# Fitting a nanobody to a helical face of a HEPN domain

A helix that mixes leucines with acidic side chains poses an awkward chemical problem: a binder must cover the greasy patches without stranding the neighbouring charges away from water. Such a helix, flanked by loops, formed the site studied here on the MAE-28990/MAE-18760-like HEPN domain-containing protein from Pseudomonadota.

Target sequence: MRFTSELMLATRELARVRADIAHADTAVISPSSPVQERGAAVRASAYVWLAALLERIIRDSLQATLREITQLAVPVRDLRFSLFSLLCDAEFASIADRSRSSSWEQKIAMFLRTAEAKPALLAENILPLDGRTIRGEHLDTIWLVLGLNAPSVPSPLHRIALKDLADGRNEIAHGHIDPVTFGRSKATNDMLGIAKRVDEVILHLLGSLDAYVDEKQYTR

Starting nanobody: DVQLVESGGGLVQPGGSLRLSCAASGFTFSTYSMGWFRQAPGKEREFIGAIRWEGGYTYYADSEQGRFTISRDNSKNTLYLQMNSLRPEDTAVYYCAKARSKGFAYFYDSGYDYWGQGTLVTVSS

Co-folded model of the target and the binder:
């Protein structure tokens, strides 16, 4: 079964985050008590943990997908056209640094490559974990490059949840708000809701990538 | 041969409840996630929700407002849909479906390879 490691990791880490959130919602004394401040800090740290988990699952599953397709030795001419963005990534990155005549030679070479019978070697580093926390638009770009037939997220509400996760993670990580103050603004059910949406995005991603390979969506 | 047979549909008044069942055979039920869909007259098939093979995790469409509960009994190879507080807009043919791959659940119909014939639910006074 594809993605056994990713599924096991996601299941274990989400169970831990949910348990931490639920445990932090125990005995209430006062809003400023050390117990309440630790609970608030747990809720804030969950944003960082969930964002990191999502990024890791996306990276590992895409790498595994591209590795499997490469091992199938698909001729370049048989690949879905959108995959040439991966195949020629280094060439595209270097075009601006070339002389005008060398740039035209590179462009022609890249187009001629689309007809090659040689097996494709797909770069395992896929777009664009640009140092920013994952949002729906990053998944949209991944879907576009791969040419996936499924939606990039299960629903618009998942898109909203990913935005909330990324915004909160960035506020905490950049010191714009202290974790206790951030966590005080979050109810336990809000946190469990975000964890559920991340779980659903991960499951949707892994299932879509599995279907992508099984149905040979990487070919034209 | 994979077979899925829905039952439990019928006529019910607004605000009423129904429990749908889906009897499964011809595959190892406990290794596959299952889904519920519905199709109202003149509309496209709509995802209601899914349940993982181990029975511990359920996923619901965002339009679902907590009125429906999916469960399964792996010892009886049966999938269930409990529907409460039914409304006229819930009138549809309800389908159960088997996920195409072990260990995965899907939020869309192309992720499912076998379907039942459906059971009609009519919500009307």
């Amino acid at each position: 079964m594809r993605f056994t490691s990713e599924l096991m990791l996601a299941t274990r880490e989400l169970a831990r985050v949910r348990a931490d959130i639920a445990h932090a919602d125990t005995a209430v004394i006062s809003p400023s008590s050390p117990v309440q401040e630790r609970g608030a800090a747990v809720r804030a740290s969950a944003y960082v943990w969930l964002a990191a988990l999502l990024e890791r699952i996306i990276r590992d599953s895409l790498q595994a997908t591209l590795r499997e397709i490469t091992q199938l030795a698909v001729p370049v001419r048989d690949l879905r056209f959108s995959l040439f963005s991966l195949l020629c990534d280094a060439e595209f990155a270097s075009i601006a640094d070339r002389s005008r005549s060398s740039s035209w030679e590179q462009k022609i070479a890249m187009f001629l490559r689309t007809a090659e019978a040689k097996p494709a070697l797909l770069a395992e580093n896929i777009l664009p974990l640009d140092g920013r926390t994952i949002r729906g638009e990053h998944l949209d770009t991944i879907w576009l490059v791969l040419g996936l037939n499924a939606p990039s997220v299960p629903s618009p509400l998942h898109r909203i949840a990913l935005k909330d996760l990324a915004d909160g993670r960035n506020e905490i990580a950049h010191g714009h708000i202290d974790p206790v103050t951030f966590g005080r603004s979050k109810a336990t059910n809000d946190m469990l809701g975000i964890a559920k949406r991340v779980d659903e995005v991960i499951l949707h991603l892994l299932g879509s990538l599995d279907a992508y390979v099984d149905e040979k969506q990487y070919t034209r | 041969d994979v077979q899925l047979v829905e039952s439990g549909g019928g006529l019910v008044q607004p605000g009423g409840s129904l429990r749908l069942s889906c009897a499964a055979s011809g595959f190892t039920f406990s290794t596959y996630s299952m889904g519920w869909f519905r199709q109202a007259p003149g509309k496209e098939r709509e995802f209601i929700g899914a349940i993982r093979w181990e029975g511990g995790y359920t996923y619901y469409a965002d339009s679902e407002q907590g009125r429906f509960t999916i469960s399964r009994d792996n010892s009886k190879n049966t999938l269930y849909l409990q529907m409460n507080s039914l409304r006229p807009e819930d009138t549809a043919v309800y389908y159960c479906a088997k996920a195409r791959s072990k260990g995965f659940a899907y939020f869309y119909d192309s992720g499912y390879d076998y379907w039942g014939q459906g059971t009609l639910v009519t919500v009307s006074s």

All structures and effects came from computation, and none was measured in an experiment. Residues are numbered sequentially along each chain, not by an antibody scheme. Each mutant was compared with the template, meaning the best design so far. Most starting contacts came from the nanobody's third binding loop, CDR3, with support from CDR2 and the framework.

## CDR3 against the central helix

Tyr108Met replaced a CDR3 ring that rested on the target's Ala150 and His204. Carrying this edit, the binder was predicted to attach less firmly. No reliable bound arrangement emerged, so one can only infer that a flexible methionine was a poor substitute for a flat ring against histidine.

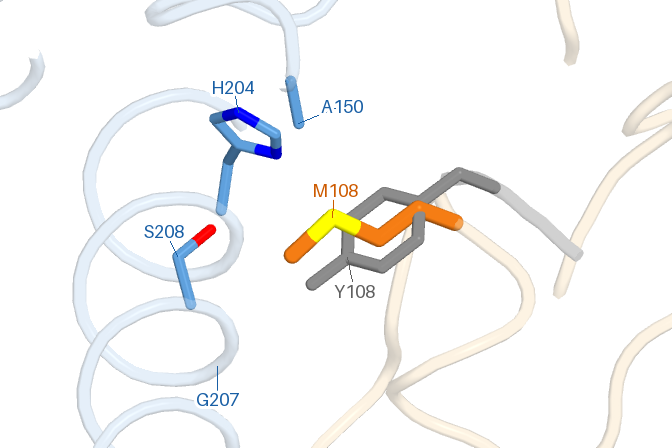
Tyr108Met near target Ala150 and His204, with the old side chain gray, the new one orange and target residues blue. Here and below, any dashes link polar atoms that lie close in one sampled model; the description keeps to bonds found in a majority of the models.

Ala105Val enlarged a CDR3 side chain that only grazed the target's Leu203. With valine there, predicted affinity rose, and the mutant became the template. Val105 settled against Leu203, which binder Phe107 no longer touched, and binder Arg52 gained a salt bridge to target Asp199. The extra methyl groups probably filled space beside the leucine.

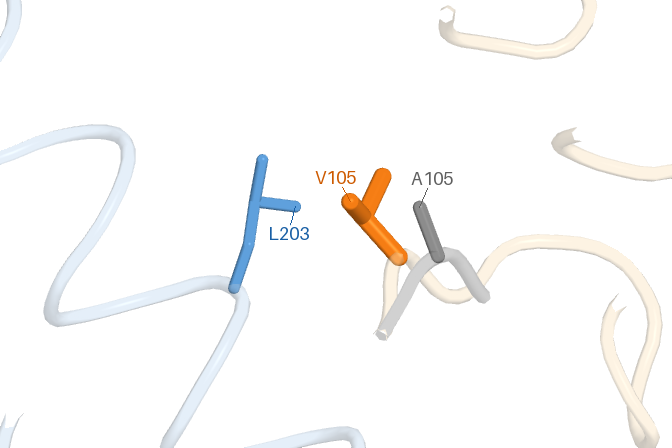
Ala105Val beside target Leu203.

Tyr106Asp put an acid in place of a CDR3 ring lying on the target's Gly207. This appeared to leave computed affinity far lower, and the template kept its tyrosine. The mutant could not be placed on the target with confidence, leaving no new contacts to explain the result.

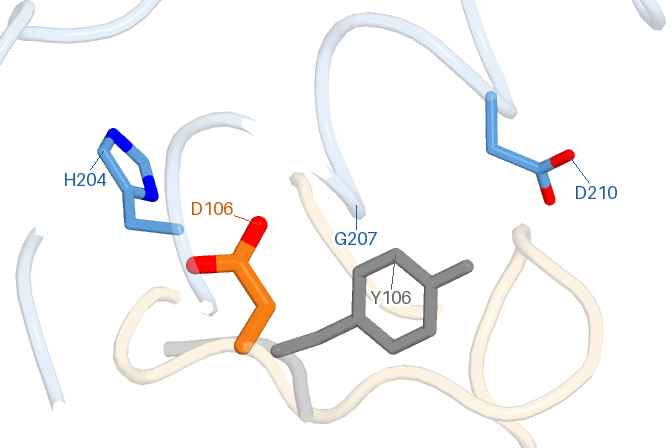
Tyr106Asp near target His204, Gly207 and Asp210.

## The flanks of CDR3 and the edges of the site

Gly103Phe added a ring where the binder had just brushed the target's Met1 and Leu7. The result was modelled as a looser binder than the template. Phe103 reached Met1, but its neighbour Phe104 lost contact with target Leu7. Glycine permits backbone shapes that other residues resist, and the loop may have needed one here.

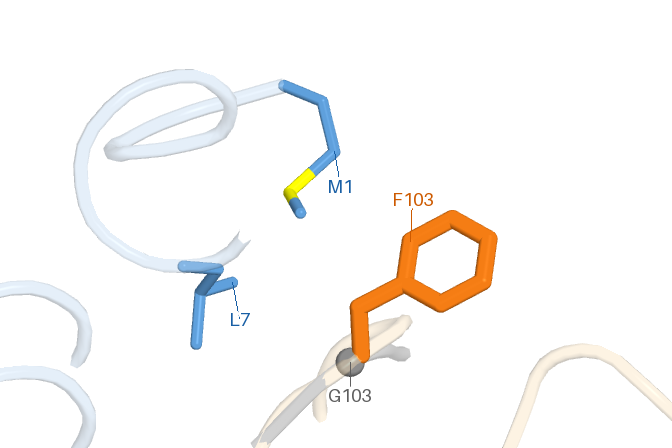
Gly103Phe beside target Met1 and Leu7.

Ser101Phe removed the hydroxyl from a binder residue that hydrogen-bonded to the target's Asp210. The predicted effect was a much looser hold. No dependable pose was found, but a bulky, nonpolar ring would plausibly crowd a spot suited to a small partner for a carboxylate.

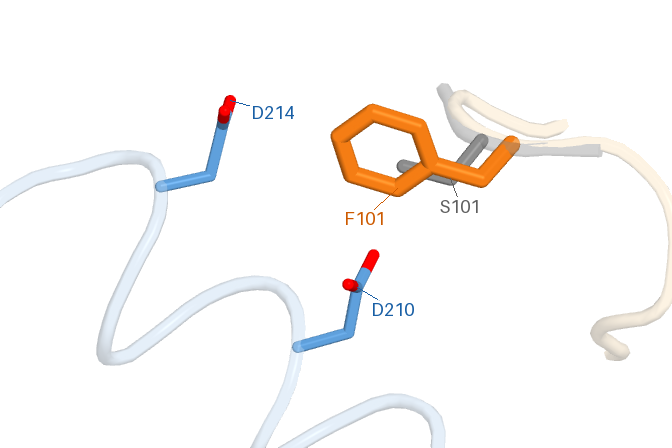
Ser101Phe near target Asp210 and Asp214.

Ser101Thr altered the same partner of target Asp210, keeping a hydroxyl and adding a methyl group. The edit hurt predicted binding. The hydrogen bond survived, but binder Phe104 came away from target Met1. Even a small branch may have nudged the loop, suggesting that size mattered here alongside hydrogen bonding.

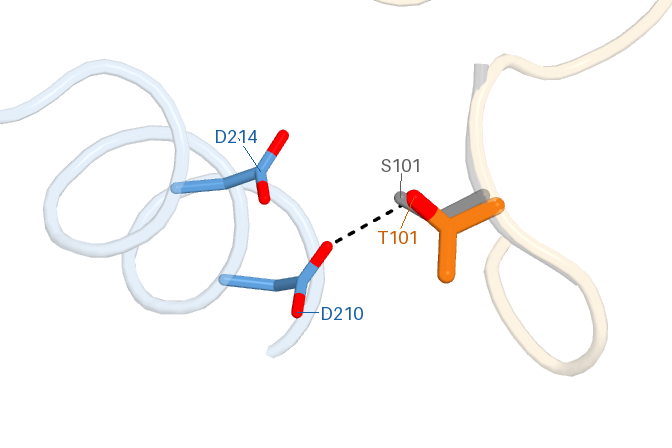
Ser101Thr near target Asp210 and Asp214.

Ser110Gly removed a CDR3 side chain that had no lasting contact with the target. With this edit, the binder was expected to attach more firmly, and Gly110 joined Val105 in the template. The glycine made no steady contact either. Binder Phe107 regained target Leu203 as Val105 left it, while binder Arg52 and Phe104 lost target Asp199 and Leu7, respectively. These exchanges did not explain the gain, though a freer backbone may have let the loop settle differently.

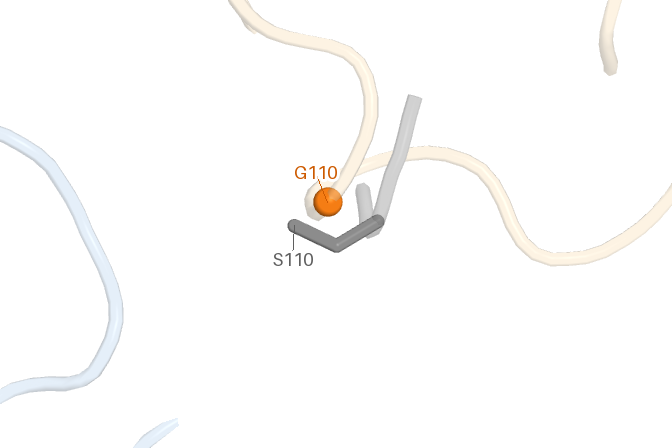
Ser110Gly, with no target residue close enough to be drawn.

Gly103Leu placed a branched hydrocarbon where glycine skimmed the target's Met1 and Leu7. With leucine in place, predicted affinity fell. Leu103 leaned on Met1, as phenylalanine had, so the added nonpolar contact apparently failed to repay the loss of glycine's compactness or flexibility.

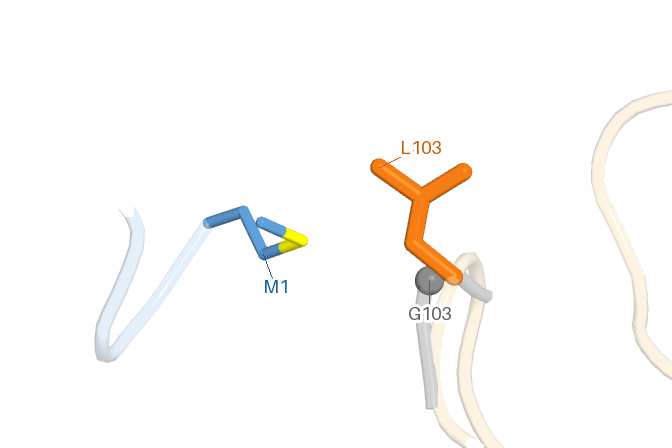
Gly103Leu beside target Met1.

Phe104Asp replaced a binder ring nestled among the target's Met1, Phe3, Leu206, Gly207 and Asp210. The edit seemed to leave modelled affinity lower. Of those partners, Asp104 kept only Gly207 and Asp210, bringing two negative charges together. Contacts shifted elsewhere too, with binder Trp53 reaching target Leu7 and binder Asp62 losing its hydrogen bond to target Ser155. Lost hydrophobic burial and charge repulsion were the likely costs.

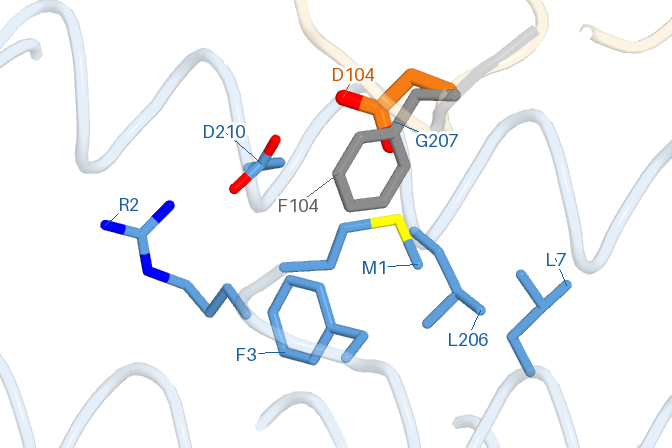
Phe104Asp among target Met1, Phe3, Leu206, Gly207 and Asp210.

Arg100Tyr exchanged a binder arginine that lay against the target's Glu215 and formed a salt bridge with it. This mutant was computed to be a looser binder than the template. Tyr100 touched target Asp214 and Glu215, but a neutral ring presumably could not replace a positive charge beside two acids.

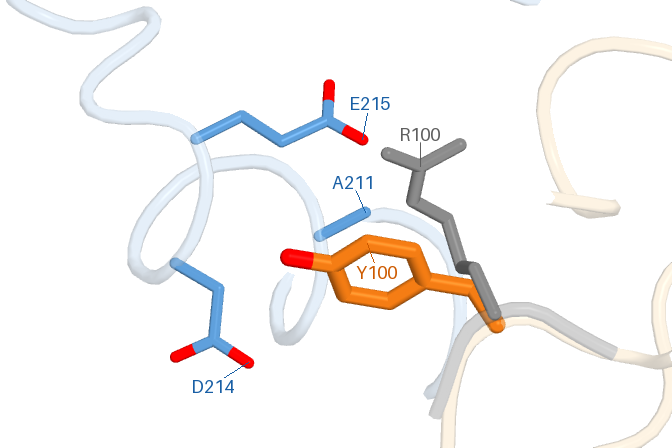
Arg100Tyr near target Ala211, Asp214 and Glu215.

Gly103Arg introduced a long, charged side chain where the binder lightly met the target's Met1 and Leu7. The effect on the modelled hold was to loosen it. Arg103 found no stable partner, and binder Phe104 lost target Met1. Aromatic, aliphatic and charged replacements had now all fared worse, pointing to a need for glycine itself.

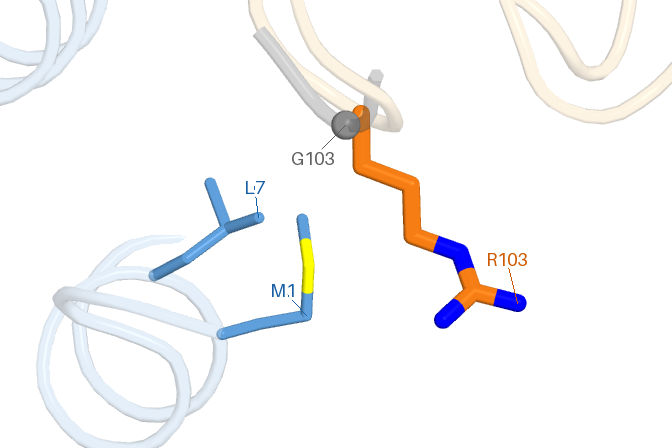
Gly103Arg near target Met1 and Leu7.

## Around the target's Leu203 and His204

Tyr106Asp was next made in the template containing Gly110, again replacing the ring on the target's Gly207. The edit greatly helped predicted binding and was carried forward. The binder shifted, and Asp106 lay against target His204 and hydrogen-bonded to it, a natural pairing of carboxylate and imidazole. Binder Arg52 reached target Leu7, binder Tyr57 met target Thr11, and binder Tyr60 gained a backbone hydrogen bond with target Lys196. Some contacts were given up, including those of binder Asp62 with target Ser155 and Leu157.

The same edit had fared far worse earlier, and the two templates differed only by Ser110Gly. Perhaps that glycine allowed the loop to present the aspartate to the histidine. An edit's value can depend on a residue that makes no steady contact itself.

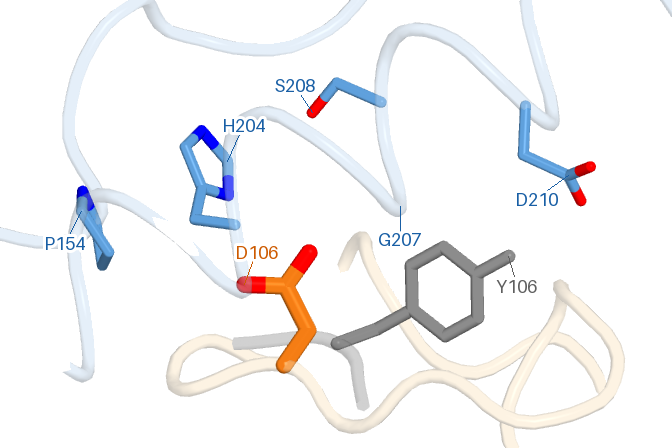
Tyr106Asp near target Pro154, His204, Gly207 and Asp210.

Tyr59Asn shortened a CDR2 side chain that covered the target's Leu203. Carrying asparagine, the binder was predicted to attach far less firmly. Asn59 touched target Glu200 instead, and binder Phe107 also lost Leu203. Binder Tyr57 moved from target Thr11 to Asp199 and Leu203, while binder Arg52 left target Leu7. The small amide probably could not shield the leucine as the ring had.

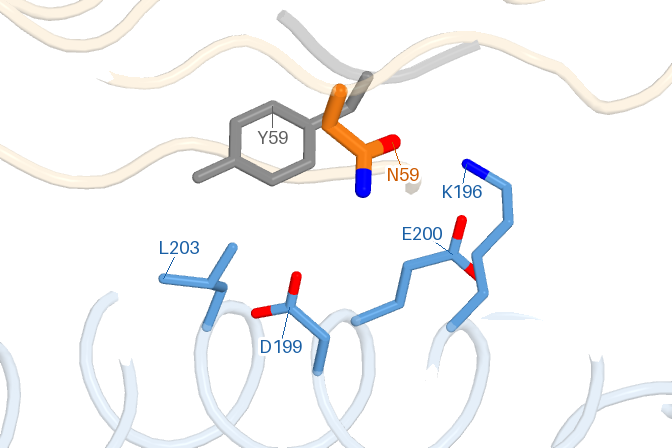
Tyr59Asn near target Lys196, Asp199, Glu200 and Leu203.

Asp106Gly deleted the binder carboxylate at the hydrogen-bonded contact with the target's His204. Without it, computed affinity fell sharply. Gly106 made no persistent contact, and binder Trp53 reaching target Leu7 did not compensate. This suggested that aspartate had contributed an interaction of its own, beyond relieving the bulk of tyrosine.

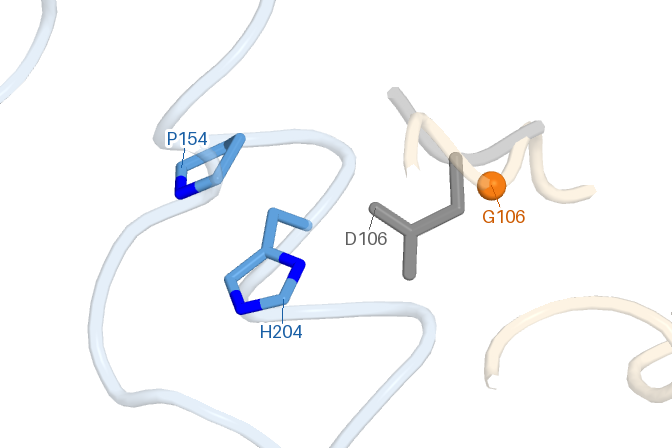
Asp106Gly near target Pro154 and His204.

Phe107Arg put a charge in place of the CDR3 ring seated among the target's Pro154, Glu200 and Leu203. It appeared to leave predicted affinity much lower, and no trustworthy pose emerged. Although Glu200 offered an opposite charge, the proline and leucine probably called for a nonpolar partner.

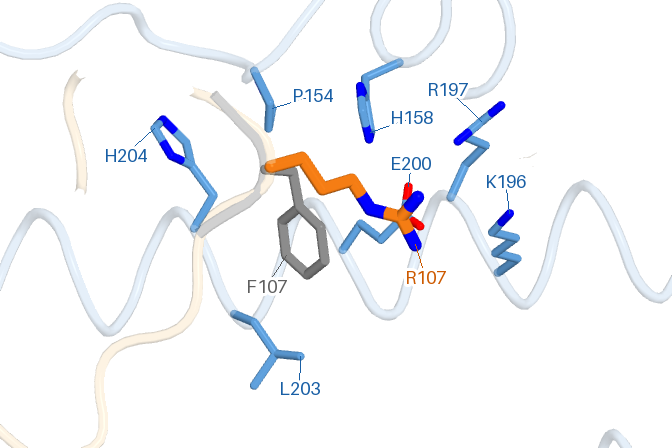
Phe107Arg laid onto the template's pose, near target Pro154, Glu200, Leu203 and His204.

Phe107Tyr added only a hydroxyl to the ring touching target Pro154, Glu200 and Leu203. The edit badly hurt modelled binding. Tyr107 kept Pro154 and met target His158 but lost both helix partners, while binder Tyr57 again moved from target Thr11 to Asp199 and Leu203. As with arginine, a longer side chain with a polar tip seemed not to fit this space.

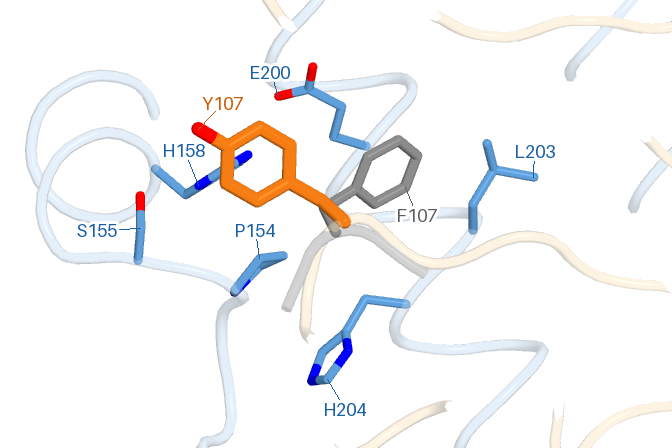
Phe107Tyr among target Pro154, His158, Glu200 and Leu203.

## The whole interface

The best design overall was Ala105Val/Tyr106Asp/Ser110Gly. It was predicted to bind far better than the starting nanobody, and its interface was modelled with confidence.

Final sequence: DVQLVESGGGLVQPGGSLRLSCAASGFTFSTYSMGWFRQAPGKEREFIGAIRWEGGYTYYADSEQGRFTISRDNSKNTLYLQMNSLRPEDTAVYYCAKARSKGFVDFYDGGYDYWGQGTLVTVSS

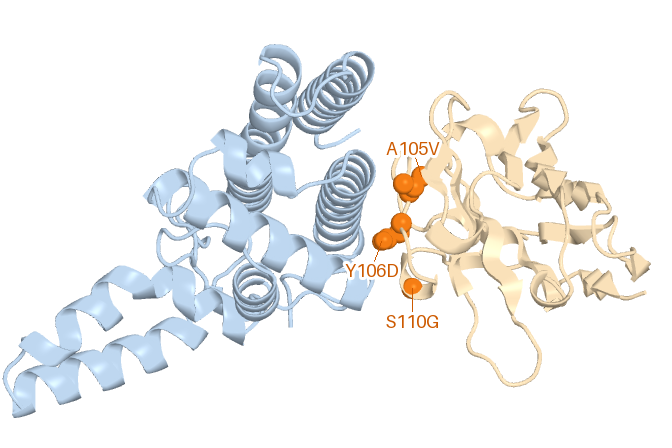
The final complex, with the target pale blue, the binder pale orange and side chains that differ from the start shown as orange spheres.

The predictions favored a binder with a nonpolar centre. Its Tyr59, Val105 and Phe107 gathered around target Leu203, its Phe104 lay against target Phe3 and Leu206, and its Tyr108 covered target Pro151 and His204. Around these, they favored polar side chains matched to particular partners: positive Arg100 for target Glu215, small Ser101 for target Asp210, and Asp106 for target His204. Binder Asp62 also paired with target Lys196 and Arg197, although no edit tested it.

Glycine was preferred at binder positions 103 and 110, probably for the shape of the loop, and aspartate at 106 was favored only alongside Gly110. The predictions argued against adding bulk at 101 or 103, removing the charge at 100, giving up the rings at 59, 104 or 108, and placing a polar tip on the side chain at 107.